# Substitutions in a nanobody designed against ribonuclease VapC

The target was ribonuclease VapC from Acidobacteriota, possibly a single domain of it.

Target sequence: MTSILIDSDILIEVSRGRDAGLVTKWDSLARSQAVLVCSPVTVAELWHGARPQEHKILEDLFAVIQCVPIDLEIGRRAGDYLRVFAKSHSVELGDALIAATASLHGLELWTRNRRHYPMKGLAFF

Starting nanobody sequence: QVQLVESGGGLVQVGGSLRLSCVVSGSISSFALMGWYRQAPGKRREMVADITFFGTTYYAGSVKGRFTISRDNAKKTSYLQMNNVKPEDTGVYYCRLQNRNSYWGQGTQVTVSS

The two are predicted to dock like this:
């Protein structure tokens, strides 16, 4: 069973349906055993950036994705990541929380911005 | 409060055609996978066809080339066009909607007679 943590850039493009490559990759998961998950950080980012006409499609998108809560252990790991990478790679709190979530839950991270995730041991989808 | 209502079932002669419809009501994601399953008496329920929000289709081998699934996202409706039907197509056809959970309709009987 493959669990995929999906970053905001991917979900935005899926919601808009304009990137044929992303649409094809998304559709390949429709019948798979993969579990699609996201972070509350990603939820906050999408709702912050959403235009009113996008609210319905985003609601629909999140209805097929499980949200992984941020707990103490994720917060601690994110803090450790920031200590190492915030200055050197401009890693922000959101990136660190997403990376920590992926690391601690053994998730494959689906993102278009791998440079935001310099942490060792992360698996990418 | 998700409800799936199938229609279009009935009696059809071998080699004939029949079109099934499934209307989804209630609050459900448009990204949900829509599909059709069937169950013959004494047999397990089997997949017939699936269709994604973006229109990618999948078919059981036994129906490929004869059946066509489609969907109208605005009407929250899926359709199963059954052409060149065979006796083995007889059974109860269930509409399926899948996101994080599976939702099923009540089923509609299709009977293929010679």
């Amino acid at each position: 069973m493959t669990s995929i943590l999906i970053d905001s850039d991917i979900l935005i493009e899926v919601s808009r349906g304009r990137d044929a490559g992303l649409v094809t990759k998304w559709d390949s998961l429709a019948r798979s055993q993969a579990v699609l998950v996201c972070s509350p950080v990603t939820v906050a980012e999408l709702w912050h950036g959403a235009r009113p006409q996008e609210h319905k499609i985003l609601e629909d998108l999140f209805a097929v994705i499980q949200c992984v809560p941020i707990d103490l252990e994720i917060g601690r790991r994110a803090g450790d990541y920031l200590r190492v990478f915030a200055k050197s790679h401009s890693v922000e709190l959101g990136d660190a929380l997403i990376a920590a979530t992926a690391s601690l839950h053994g998730l494959e991270l689906w993102t278009r911005n791998r440079r935001h995730y310099p942490m060792k041991g992360l698996a990418f989808f | 409060q998700v409800q799936l209502v199938e229609s279009g079932g009935g009696l059809v002669q071998v080699g004939g055609s029949l079109r099934l419809s499934c209307v989804v009501s209630g609050s459900i994601s448009s990204f949900a996978l829509m599909g059709w399953y069937r169950q013959a008496p004494g047999k397990r329920r089997e997949m017939v066809a699936d269709i994604t929000f973006f229109g990618t289709t999948y078919y059981a081998g036994s129906v490929k080339g004869r059946f066509t699934i489609s969907r109208d996202n605005a009407k929250k409706t899926s359709y199963l066009q059954m052409n060149n039907v065979k006796p083995e197509d007889t059974g109860v056809y269930y509409c399926r909607l899948q996101n994080r959970n599976s939702y099923w309709g009540q089923g509609t009987q299709v009977t293929v007679s010679s």

All structures and outcomes were computed rather than measured, each effect coming from a comparison of predicted interfaces. Residues are numbered sequentially along each chain.

## The CDR1 and CDR2 surfaces

The first mutant, A32L with F54L, gave a large predicted loss against the starting sequence, which remained the working design. In CDR1, A32 had only grazed target V64, whereas F54 in CDR2 had rested against target V14, G17, V23, W26 and D27. Leucine may have covered this mostly nonpolar patch less well than an aromatic ring, but the mutant had no reliable binding pose in which to check.

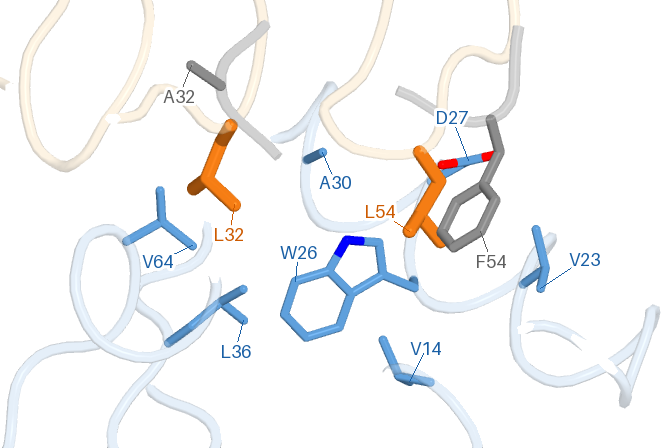
F54L and A32L near target V14, V23, W26 and V64, with old side chains in gray, new ones in orange and target residues in blue. Each close-up shows one of several predicted models, with close polar atoms joined by dashes; some don't hold up in repeat predictions, and the text doesn't count them.

Computed binding also fell sharply with S29R and D50P, and the model could not place the nanobody with confidence. S29 in CDR1 had lain against target D60 and hydrogen-bonded to its backbone, while D50 in CDR2 had formed a salt bridge with target R31. Proline removed that charge pairing and may also have strained the nanobody backbone.

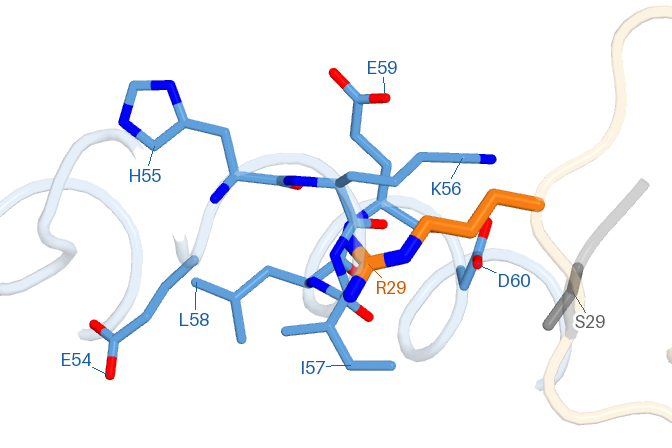
S29R, overlaid on the earlier pose, beside target residues E54 to D60.

The CDR2 pair T56R and Y58Q left predicted binding about the same and was not kept. T56 had hydrogen-bonded to target D27. Arginine instead lay along target V23 and D27, bonding to target T24 and, through its own backbone, to target R31. Glutamine preserved the packing of Y58 on target R31 but lost its bond to the target D27 backbone. The gains and losses may have cancelled.

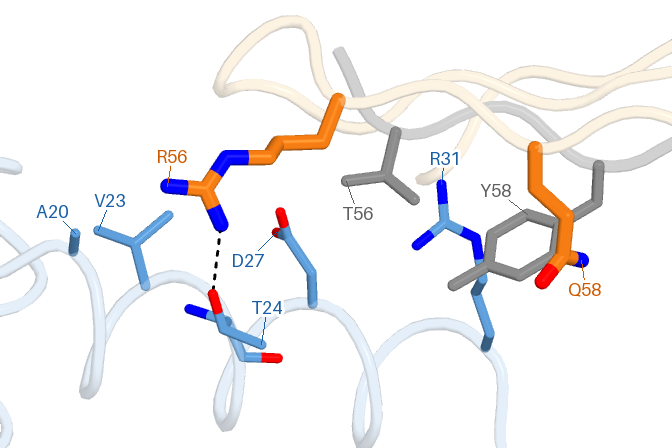
T56R and Y58Q with target V23, T24, D27 and R31.

D50N with Y58R was strongly disfavored by the calculation, which found no dependable pose. Both nanobody positions had touched target R31. Asparagine is close to aspartate in size but cannot form a salt bridge, and the added arginine plausibly made matters worse by bringing a like charge near target R31.

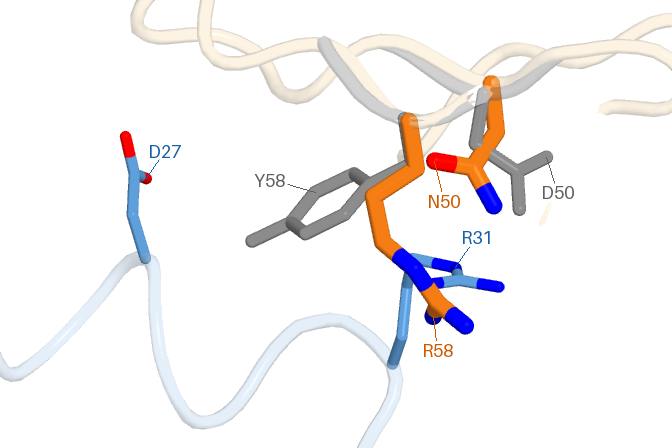
Y58R and D50N, superposed on the earlier pose, with target D27 and R31.

Combining F31S with D50P was likewise expected to hurt greatly, and the binding mode became uncertain. F31 in CDR1 had been nestled among target V14, W26, I57, D60, L61 and V64, a largely hydrophobic helical surface that a small polar serine could hardly cover. Because the salt bridge from D50 was removed too, the cost of losing the ring could not be isolated.

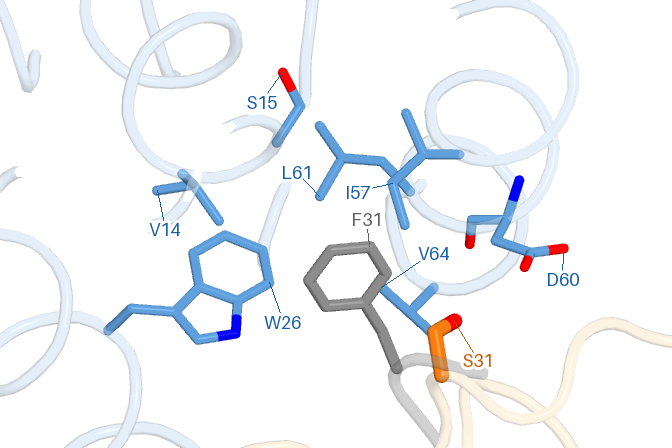
F31S, placed on the earlier pose, among target V14, W26, I57, L61 and V64.

The mutant carrying D50Q and Y58G underperformed in silico by a wide margin, without settling into a credible complex. Glutamine offered target R31 no negative charge, and glycine offered no side chain to lie against it. Losing the tyrosine also removed the group suited to bonding with the target D27 backbone.

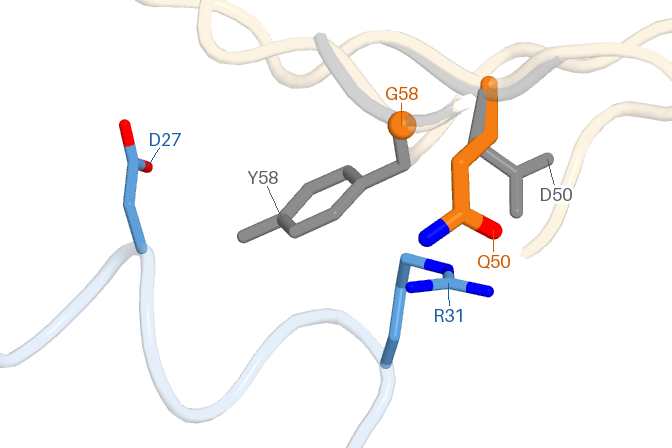
Y58G and D50Q, mapped onto the earlier pose, beside target D27 and R31.

## CDR3 together with the other loops

T56P with R100P produced a predicted loss. P56 made a backbone hydrogen bond to target R31, but the threonine's bond to target D27 was gone. In CDR3, R100 had stretched across target V64 and Q66, whereas the compact proline only brushed target A63. Nanobody F31 also lost touch with target V14, and Y58 lost its bond to the target D27 backbone, suggesting that the disturbance spread beyond the substituted sites.

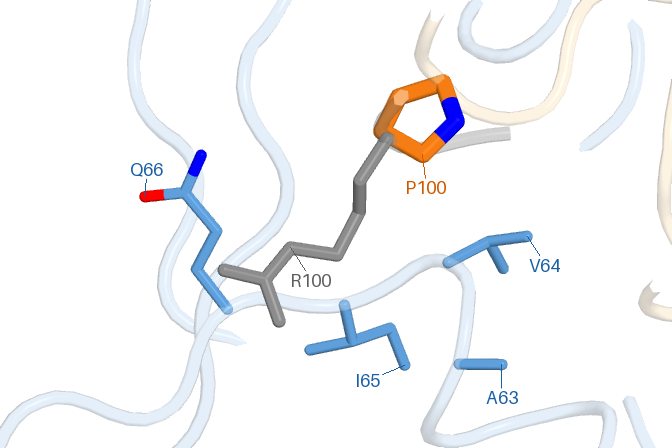
R100P alongside target A63, V64, I65 and Q66.

For S29K with D50Q, computed binding dropped steeply and no trustworthy pose emerged. Lysine might in principle have paired with target D60, but it was much longer than the serine that had bonded to that residue's backbone. Any such benefit evidently did not rescue a nanobody lacking the D50 salt bridge to target R31.

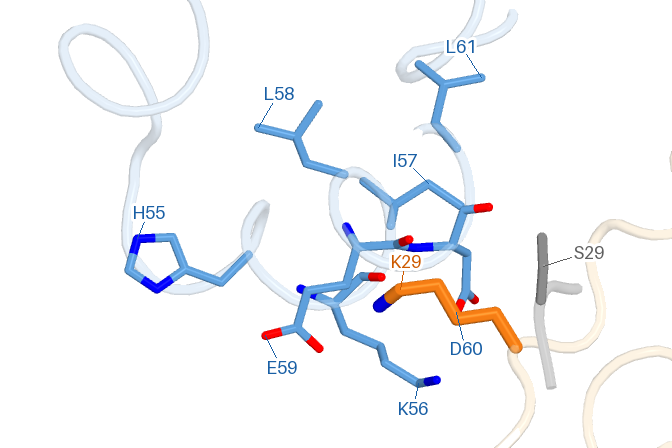
S29K, laid over the earlier pose, near target residues H55 to L61.

Y58L with R100G was disfavored by the calculation. Leucine still leaned on target R31 but had no hydroxyl to bond with the target D27 backbone, and glycine made no lasting contact where R100 had met target V64 and Q66. Nanobody T56 gained a backbone bond to target R31, apparently too little to compensate. Since Y58Q had been tolerated alongside T56R, the missing arginine was a plausible source of the loss.

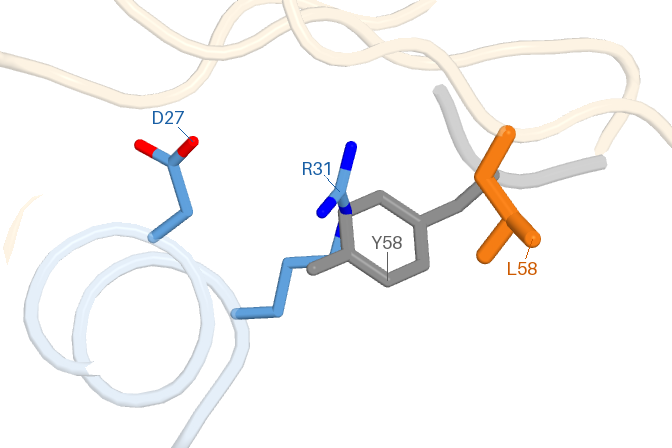
Y58L next to target D27 and R31.

Pairing F54L with N99Y brought a large predicted loss and left the nanobody's placement unresolved. N99 in CDR3 had sat against target V64, where a bulky tyrosine may have been hard to accommodate. F54L had now appeared in two heavily penalized mutants, which suggested, without proving, that the patch around target V23 and W26 needed the aromatic ring.

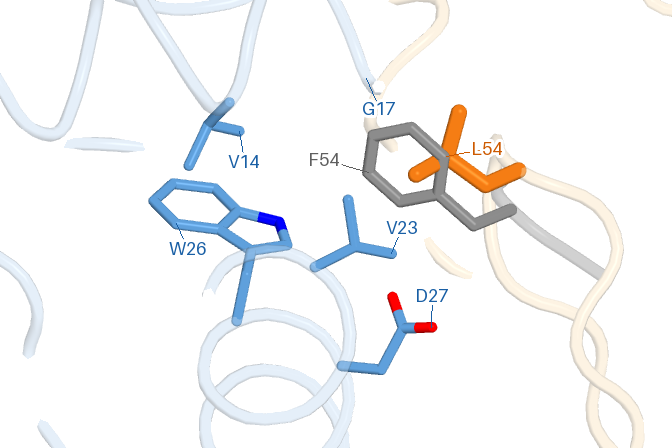
F54L with target V14, G17, V23, W26 and D27.

F31T with T52H also fell far below the working design in silico, with no convincing pose. Threonine was a small, partly polar replacement for the ring that had met target W26, I57 and L61. In CDR2, T52 had fitted against target D27 and hydrogen-bonded to it. Histidine can form such bonds, but its size and geometry may not have suited the space.

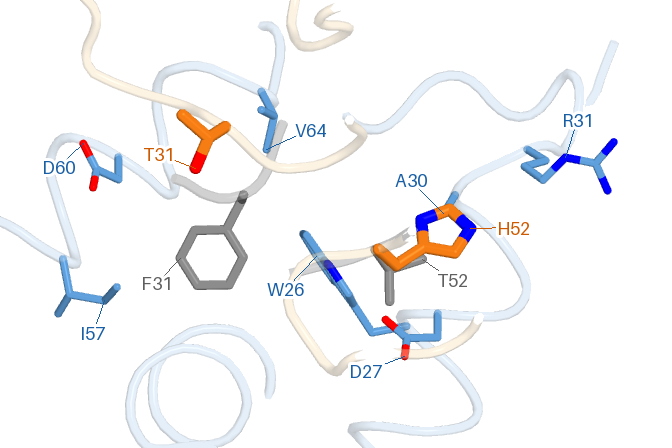
F31T and T52H, set on the earlier pose, with target W26, D27, R31, I57 and V64.

T56N with Q98K gave a predicted gain and became the working design. Asparagine retained the hydrogen bond to target D27. In CDR3, Q98 had made no stable contact, but lysine bonded to the backbone of target A30 and S32, where a helix gives way to a loop. Helix ends often expose carbonyl oxygens that suit a positively charged donor.

Elsewhere, nanobody Y58 gained a bond to target D27, and R100 gained bonds to the backbone of target F62 and I65. Some packing was lost, namely F31 on target V14, D50 on target R31 and F54 on target D27. The added hydrogen bonds probably outweighed this, although neither substitution was tested alone.

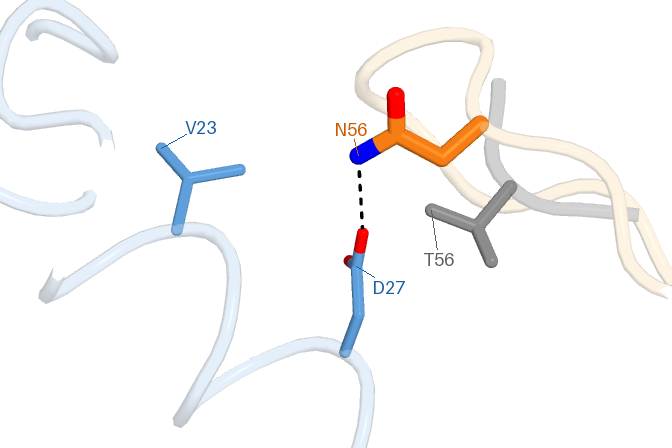
T56N near target V23 and D27.

## Small side chains and the CDR3 edge

Computed binding rose again with L33A and N99L, and both joined T56N and Q98K in the working design. In CDR1, L33 had rested on target R31, while the smaller alanine met target A30. Nanobody D50 and T52 now packed against target R31, and F31 reached target S15, perhaps because trimming the leucine let the surfaces settle differently.

Position 99 only skimmed target A63 and V64 both before and after, so the contacts showed no clear role for its leucine. The gain came despite the loss of hydrogen bonds from the nanobody S30 backbone to target D60, from K98 to the target A30 backbone, and from R100 to the target A63 backbone.

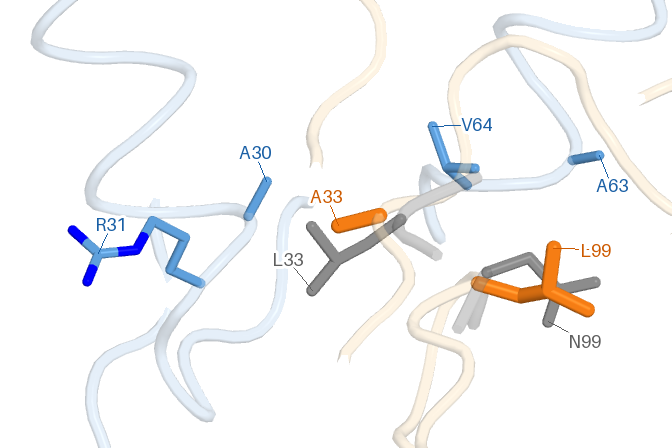
L33A and N99L with target A30, R31, A63 and V64.

T52W with R100V was expected to hurt severely, and the model found no secure pose. T52 had bonded to target D27 while lying against both it and target R31, a site that tryptophan could easily crowd. R100 by now ran along target A63 to Q66 and bonded to the backbone of target F62 and I65. Valine had neither that reach nor side-chain donors.

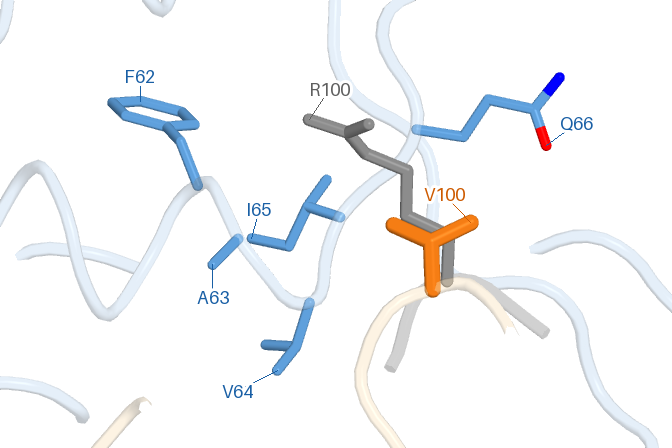
R100V beside target residues F62 to Q66.

The calculation heavily disfavored N56D with R100F, again leaving the complex poorly defined. Aspartate put a negative charge where N56 had hydrogen-bonded to the acidic target D27, which probably introduced repulsion. Phenylalanine supplied bulk at position 100 but could not replace the arginine's bonds to the target backbone.

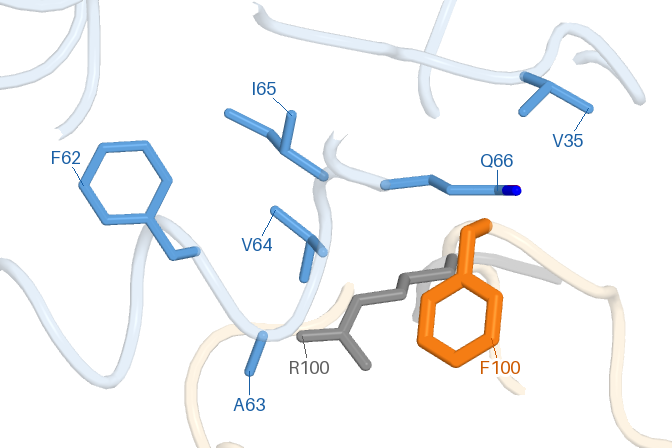
R100F, transferred onto the earlier pose, near target V35 and F62 to Q66.

N56K with L99V underperformed in silico and was not adopted. Lysine bonded to target T24 instead of target D27, despite the complementary charge of the latter. Like the earlier arginine, it may have been too long to make the short bond available to threonine or asparagine. V99 packed against target V64 more closely than leucine had, but this did not yield a net gain.

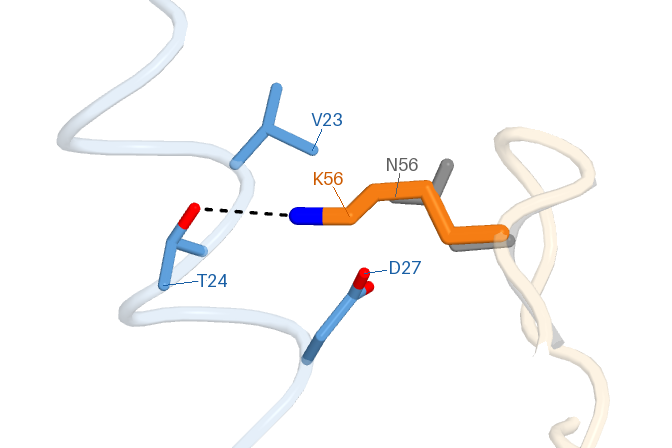
N56K with target V23, T24 and D27.

## The interface as a whole

The best design carried L33A, T56N, Q98K and N99L. Its computed binding was far better than that of the starting nanobody, and its interface was predicted with confidence.

Final sequence: QVQLVESGGGLVQVGGSLRLSCVVSGSISSFAAMGWYRQAPGKRREMVADITFFGNTYYAGSVKGRFTISRDNAKKTSYLQMNNVKPEDTGVYYCRLKLRNSYWGQGTQVTVSS

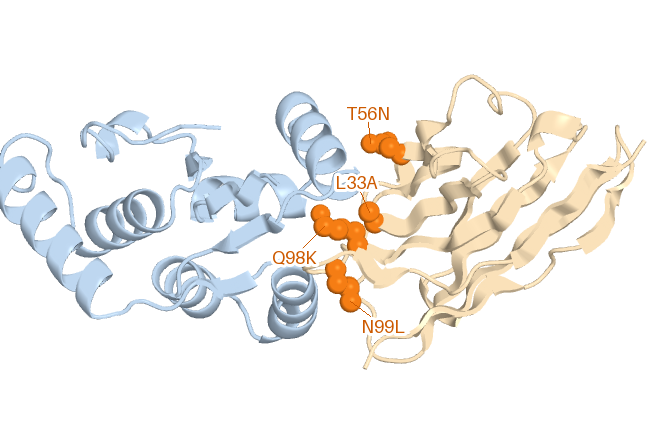
The final complex, with the target in pale blue, the nanobody in pale orange and side chains that differ from the start as orange spheres.

Because substitutions were always made in pairs, the preferences at individual positions remain inferences. The predictions favored aromatic rings at nanobody F31, against target I57, L61 and V64, and at F54, against target V14, V23 and W26. They favored an acid at position 50 to pair with target R31, since every mutant lacking D50 had a large predicted loss. Target D27 was best served by the neutral hydrogen-bond donors T52, N56 and Y58, although the tyrosine was replaceable in one pairing. The small serines at nanobody positions 29 and 30 bonded to target D60.

In CDR3, the predictions favored long, positively charged side chains that reach the target backbone. In the final model, nanobody R96 bonded to target R31 and S32, K98 to target L29, S32 and A34, and R100 to target F62 and I65. Alanine at position 33 and leucine at 99 were favored as a pair.

The calculations argued against shrinking either phenylalanine, neutralizing D50, replacing R100, enlarging T52 or putting an acid at position 56. Adding a positive charge near a target acid was not enough on its own, and the favored designs kept short polar side chains at positions 29 and 56.